Q: What is the target, and how does the starting design sit on it?

A: The target is a bacterial DUF2283 domain-containing protein, possibly just one domain of it. The binder is a 126-residue nanobody with no reliably predicted placement on the target. All structures and binding effects here come from computation, not experiment.

Q: For reference, the target sequence is: MMKVRYNREADIATLELNSKKIDHAQEAQNIIIHFSKDDEPVLLEILNASEFLTGITKATIRSTKEKAVKL

The starting nanobody, numbered sequentially rather than by an antibody scheme, is: QVQLVESGGGSVQAGGSLRLSCAASGNTSSVKAMGWFRQAPGKEREGVAALNFFNDTAYYADSVKGRFTVSLDNAKNTVYLQMNSLKPEDTALYYCAASYLVLIVFYNNPSKYAYWGQGTQVTVSA

What does the first trial, V105I in CDR3, do?

A: It leaves predicted binding about the same. The slightly larger isoleucine rests against the target's Ala25, but that is evidently too little to matter, and Val105 stays.

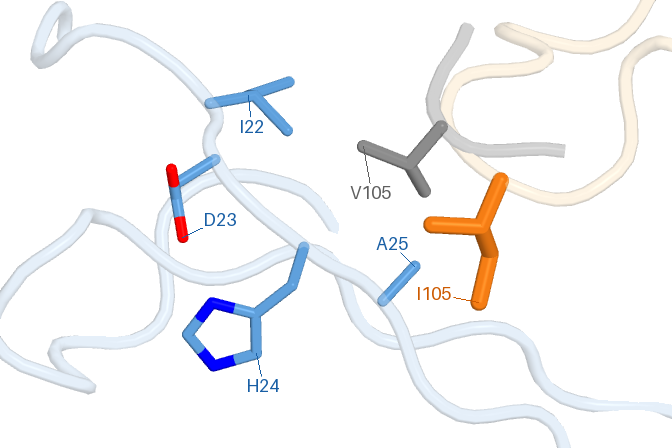
V105I near target residues Ile22 to Ala25, with the old side chain gray, the new one orange and the target blue. Throughout, dashed lines are the polar contacts of just the one model drawn; some don't hold up in repeat predictions, and the text doesn't count them.

Q: What about L103F, also in CDR3?

A: The substitution is computed to be neutral and is not kept. The nanobody's placement is uncertain with either leucine or the aromatic ring, so there are no dependable contacts to compare.

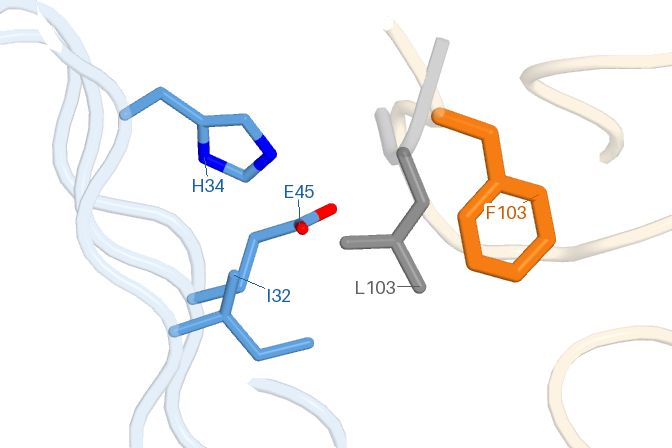
L103F with the target's Ile32, His34 and Glu45.

Q: And T57Y, in CDR2?

A: No real change in binding is predicted. Trading a small hydroxyl side chain for a large aromatic one leaves the binding arrangement unresolved, and Thr57 remains.

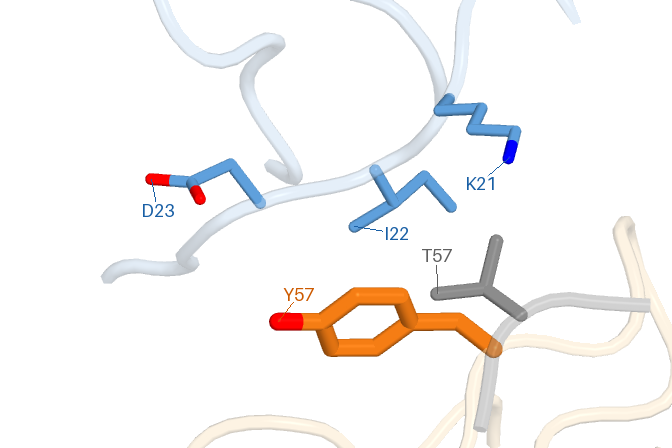
T57Y with the target's Lys21, Ile22 and Asp23.

Q: How does N55Q, in the same loop, fare?

A: It is predicted to strengthen binding greatly. Where the asparagine design had no settled placement, Gln55 hydrogen-bonds to the backbone of the target's Lys20 and Ile22 and packs against Lys21 and Ile22. Both side chains end in an amide, so glutamine's extra methylene probably supplies the reach to this target loop. This becomes the best design so far.

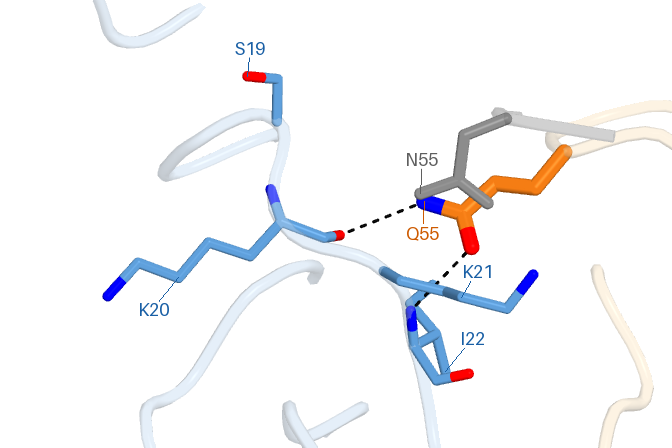
N55Q with target residues Ser19 to Ile22.

Q: With Gln55 in place, what does L101K do in CDR3?

A: This is computed to be highly unfavorable, so Leu101 stays. Leucine lies against the target's Ile12, Ile32, Glu45 and Leu47, whereas lysine keeps only Leu47. Despite the nearby glutamate, no salt bridge appears. This largely hydrophobic patch of strands seems to suit a branched, nonpolar side chain.

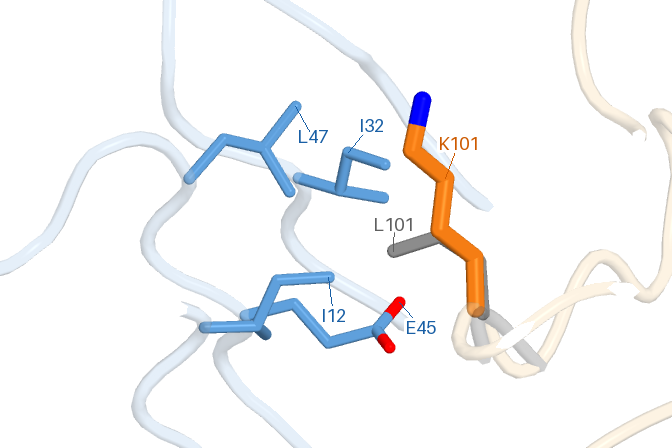
L101K with the target's Ile12, Ile32, Glu45 and Leu47.

Q: What happens when T57E in CDR2 is paired with F106M in CDR3?

A: The pair is predicted to weaken binding and is dropped. Glu57 forms a salt bridge with the target's Lys21, which threonine only grazed. Meanwhile, Phe106 packed against the target's Glu27 and Ile32, and methionine retains just Ile32. An exposed salt bridge may be worth less than that packing, though the two effects can't be separated.

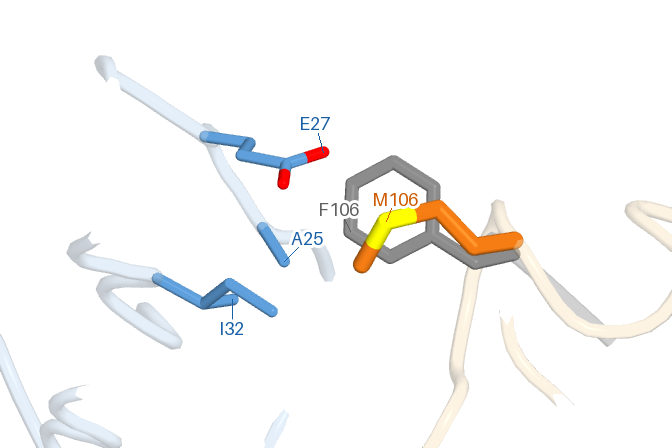
F106M with the target's Ala25, Glu27 and Ile32.

Q: How about Q55R in CDR2 with Y115D in CDR3?

A: Together they are predicted to weaken binding sharply, and neither is kept. Arg55 gains a salt bridge to the target's Glu16 and still bonds to the Lys20 backbone, but loses glutamine's bond to Ile22 and its packing on the loop. Asp115 gives up tyrosine's hydrogen bond to the target's Glu9, a residue it may repel. The binder's Gln1 also loses its backbone bond to Glu9, and its Phe54 loses contact with Ile22. Either substitution could be responsible.

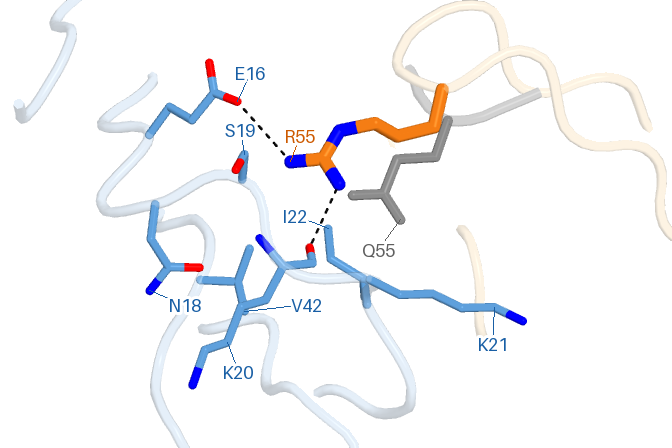
Q55R with target residues including Glu16, Lys20, Lys21 and Ile22.

Q: What comes of V102T and F106S, both in CDR3?

A: The computed effect is strongly unfavorable, so both are discarded. Val102 packs against the target's His34, Leu43 and Glu45, and its backbone hydrogen-bonds to Glu45. Threonine keeps the Glu45 contacts and hydrogen-bonds to His34, but leaves Leu43. Ser106 makes no lasting contact where phenylalanine covered Glu27 and Ile32. Although the binder's Ile104 picks up His34, losing nonpolar surface at two positions probably costs more.

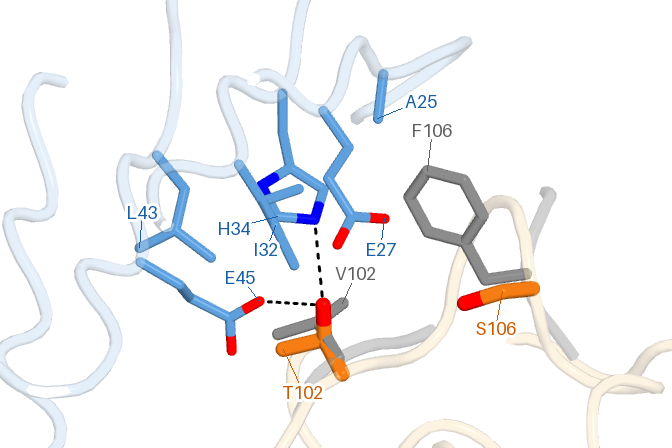
V102T and F106S with target residues including Glu27, Ile32, His34, Leu43 and Glu45.

Q: And two methionines in CDR3, Y100M and V105M?

A: They are computed to be unfavorable and are not adopted. Tyr100 hydrogen-bonds to the target's Glu9 and packs against Glu9 and Ala10, while methionine keeps only Ala10. At binder position 105, both side chains merely brush the target's His24 and Ala25. The contacts point toward the lost tyrosine, without isolating it.

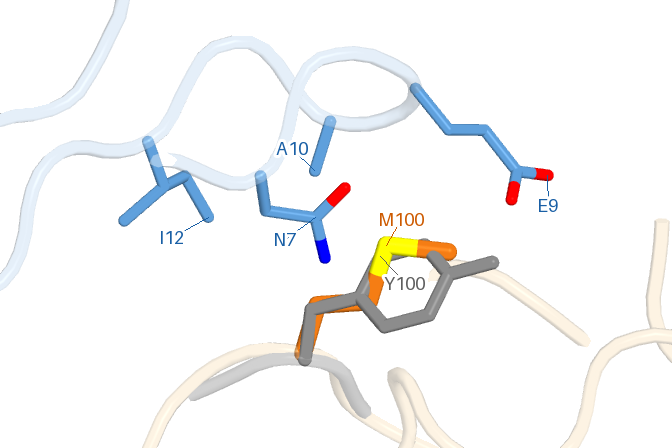
Y100M with the target's Asn7, Glu9, Ala10 and Ile12.

Q: What does I104G do in CDR3?

A: Removing this side chain is predicted to strengthen binding. Isoleucine packed against the target's Ile22, whereas glycine only skims His34, and the binder's Leu101 loses its packing on Ile32. These contacts don't explain the gain; perhaps glycine lets the loop adopt a less strained shape. The best design so far now carries N55Q and I104G.

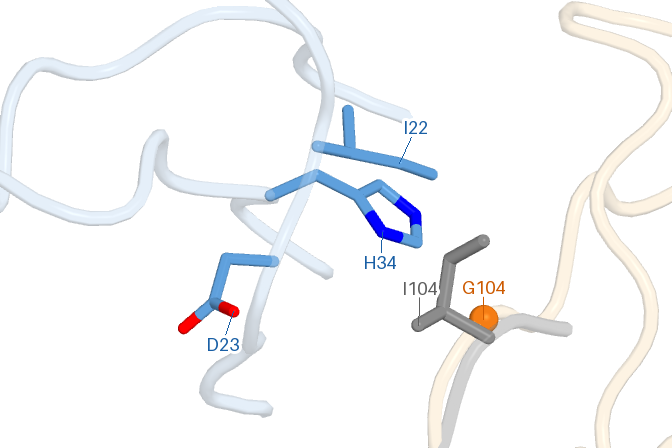
I104G with the target's Ile22, Asp23 and His34.

Q: On that background, what about Y100E with L101P?

A: Binding is predicted to weaken, and the pair is set aside. Glu100 still touches the target's Ala10, but loses the hydrogen bond to Glu9 and brings a like charge near it. Pro101 keeps the target's Ile12 and Leu47, loses Glu45, and may constrain the backbone. New packing by the binder's Asn27 on Glu9 and Val105 on His24 apparently fails to compensate.

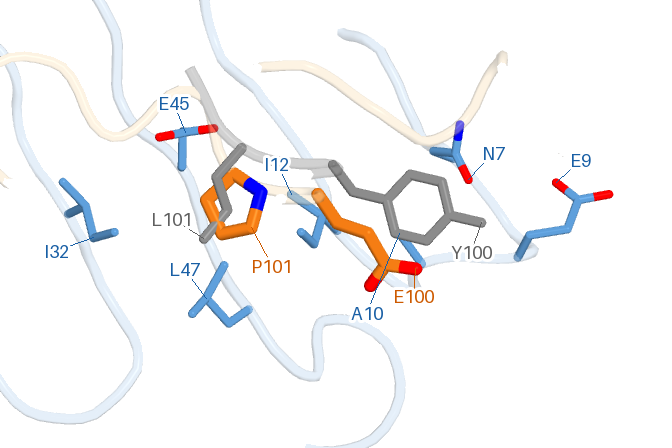
Y100E and L101P with target residues including Glu9, Ala10, Ile12, Glu45 and Leu47.

Q: How does V105N turn out?

A: It is computed to make little difference, so valine stays. Val105 lightly touches the target's Asp23, His24 and Ala25, while asparagine packs on Ala25 and hydrogen-bonds to its backbone. That bond may only repay the cost of taking the amide away from water.

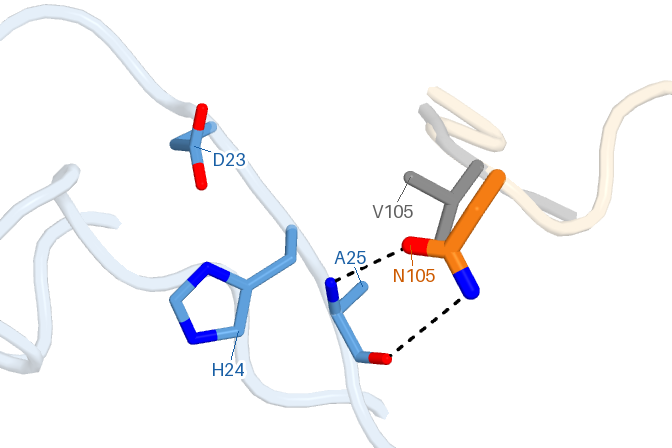
V105N with the target's Asp23, His24 and Ala25.

Q: What is the effect of L101V with K112R, both in CDR3?

A: A large weakening of binding is predicted, and neither carries forward. Leucine packed against the target's Ile12, Glu45 and Leu47, but the shorter valine hardly reaches them. Arg112 preserves lysine's salt bridge with the target's Glu27. Suspicion therefore falls on Val101, suggesting that length matters here as well as hydrophobicity, though the pairing leaves this unproven.

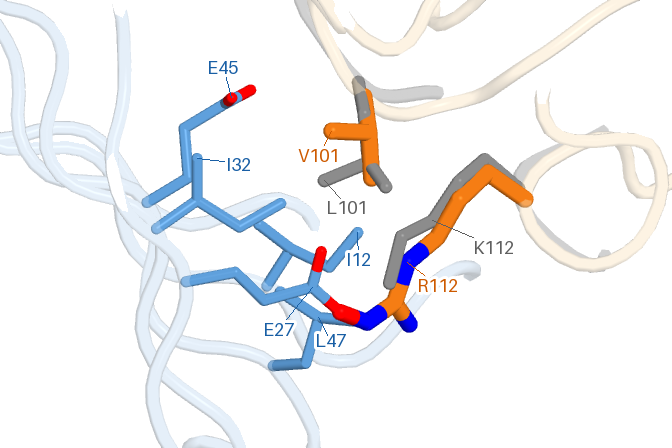
L101V and K112R with the target's Ile12, Glu27, Ile32, Glu45 and Leu47.

Q: And Y115H?

A: Predicted binding is essentially unchanged, and tyrosine is retained. By now Tyr115 only grazes the target's Glu9, and histidine has no persistent contact. The binder's Tyr100 also loses its hydrogen bond to Glu9, which suggests that bond is dispensable.

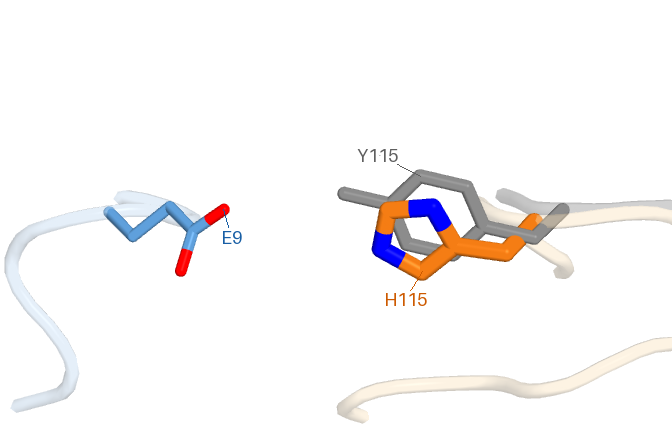
Y115H with the target's Glu9.

Q: What does V102Y do?

A: This one is computed to be unfavorable, so Val102 remains. Tyrosine keeps the packing on the target's Leu43 and Glu45 and the backbone bond to Glu45. It reaches Arg5 with a new hydrogen bond but loses valine's packing on His34. The ring may be too bulky for a site that suits a compact side chain.

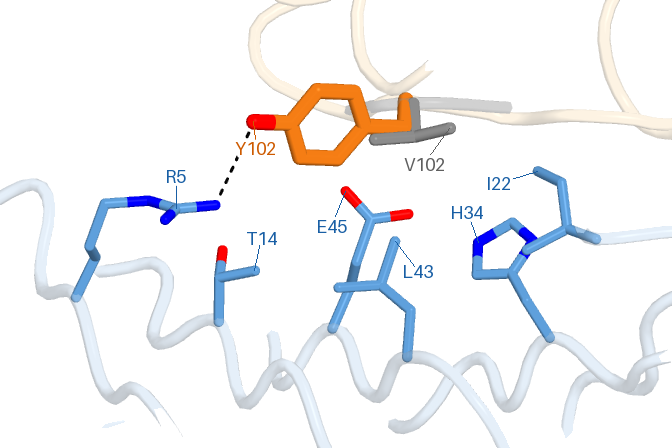
V102Y with target residues including Arg5, His34, Leu43 and Glu45.

Q: How does Y100W compare?

A: Its computed effect is neutral, and it is not taken up. Tryptophan lacks tyrosine's hydrogen bond to the target's Glu9, but spreads its packing from Ala10 to Glu9 and Ile12 as well. Broader aromatic contact seems an even trade.

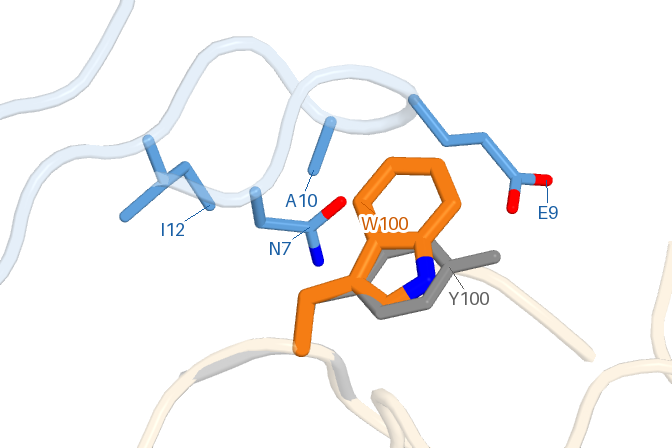
Y100W with the target's Asn7, Glu9, Ala10 and Ile12.

Q: And Y100R at the same position?

A: Arginine is predicted to weaken binding, so Tyr100 stays. It keeps the target's Ala10 but loses the hydrogen bond to Glu9 and forms no salt bridge in its place. Added packing by the binder's Asn27, Leu101 and Val105 doesn't rescue it. Considered alongside methionine, glutamate and tryptophan, this suggests that an aromatic ring matters more here than charge.

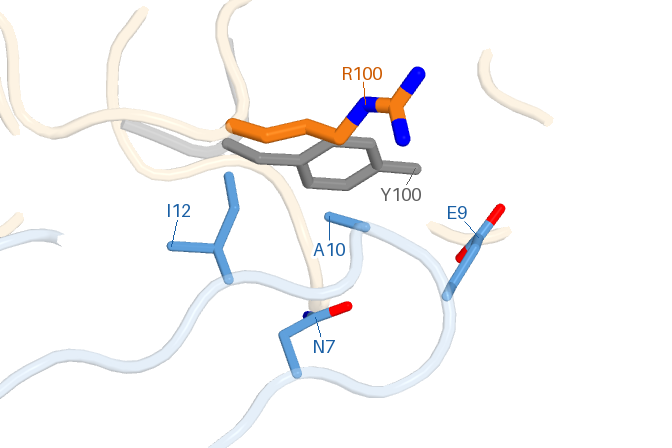
Y100R with the target's Asn7, Glu9, Ala10 and Ile12.

Q: What about N52Q in CDR2 together with F106L?

A: The combination is computed to be favorable, and both join the best design so far. Gln52, like asparagine, makes only glancing contact with the target's Ile22. Phe106 covered the target's Ala25, Gln26, Glu27 and Ile32, while leucine keeps Ala25 and Ile32, the nonpolar pair. The binder's Val105 gains packing on His24, and its Val102 loses His34. Leucine may fit more neatly, but the contacts offer no clear explanation, and neither substitution can be credited alone.

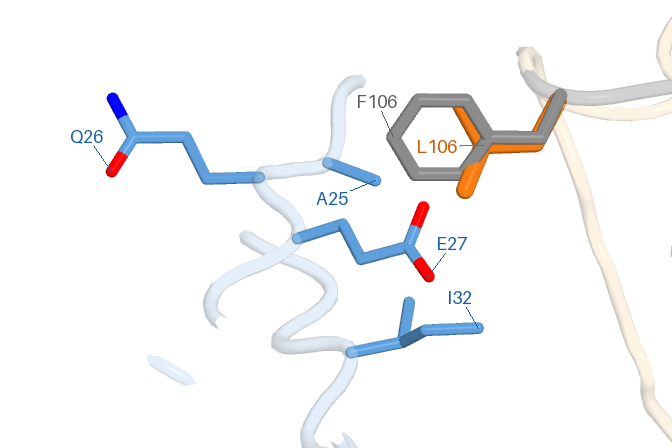
F106L with the target's Ala25, Gln26, Glu27 and Ile32.

Q: What does S30T do in CDR1?

A: It has no appreciable effect on predicted binding, so serine stays. Threonine's extra methyl turns a faint touch on the target's Asn7 into packing, apparently at a spot that contributes little.

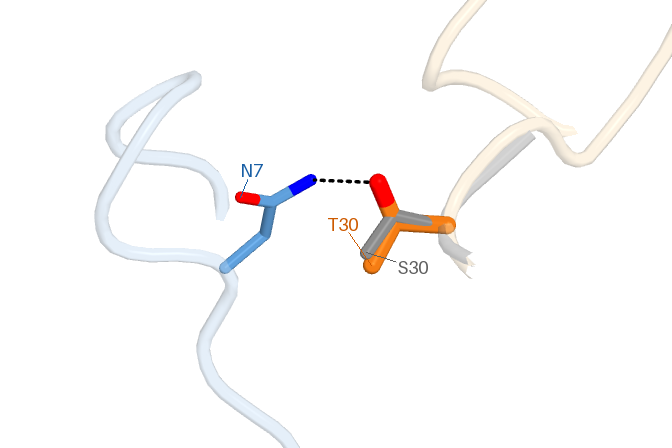
S30T with the target's Asn7.

Q: Which design is best overall?

A: The one carrying N52Q, N55Q, I104G and F106L. It is predicted to bind far more strongly than the starting design, although confidence in its modelled interface is only moderate.

Its sequence is: QVQLVESGGGSVQAGGSLRLSCAASGNTSSVKAMGWFRQAPGKEREGVAALQFFQDTAYYADSVKGRFTVSLDNAKNTVYLQMNSLKPEDTALYYCAASYLVLGVLYNNPSKYAYWGQGTQVTVSA

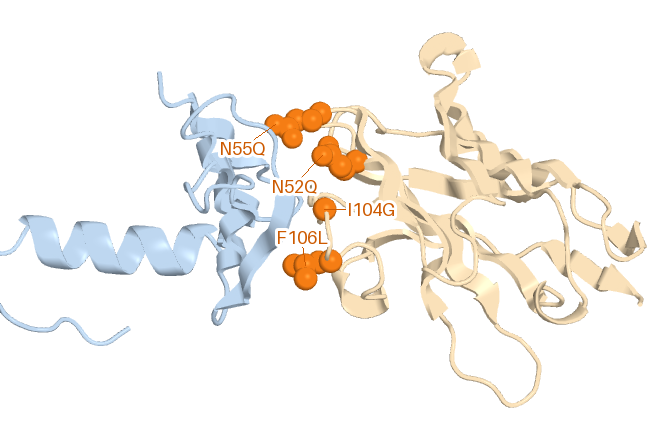
The whole final complex, with the target pale blue, the binder pale orange and the side chains that differ from the start as orange spheres.

Q: So what does this target want from a binder?

A: The predictions favor a largely hydrophobic CDR3 against the target's strands, with CDR2 holding the neighboring loop. In CDR2, that means glutamine at 55 to reach the backbone of the target's Lys20 and Ile22, beside Phe54 packing on Glu16, Ile22 and Leu43.

In CDR3, they favor an aromatic residue at 100 by the target's Glu9 and Ala10, and leucine at 101 against Ile12, Glu45 and Leu47. Compact valine suits 102, where it packs on Leu43 and bonds through its backbone to Glu45. Glycine is preferred to isoleucine at 104. Leucine at 106, supported only in combination with Gln52, covers the target's Ala25 and Ile32, while a positive side chain at 112 pairs with Glu27. Binder positions 30 and 105 appear tolerant.

The predictions argue against charge at 100 or 101 and a bulky ring at 102. Less certainly, because the substitutions came in pairs, they discourage shortening 101 or putting small polar residues at 102 and 106. Above all, they warn against giving up close packing for a new salt bridge or hydrogen bond.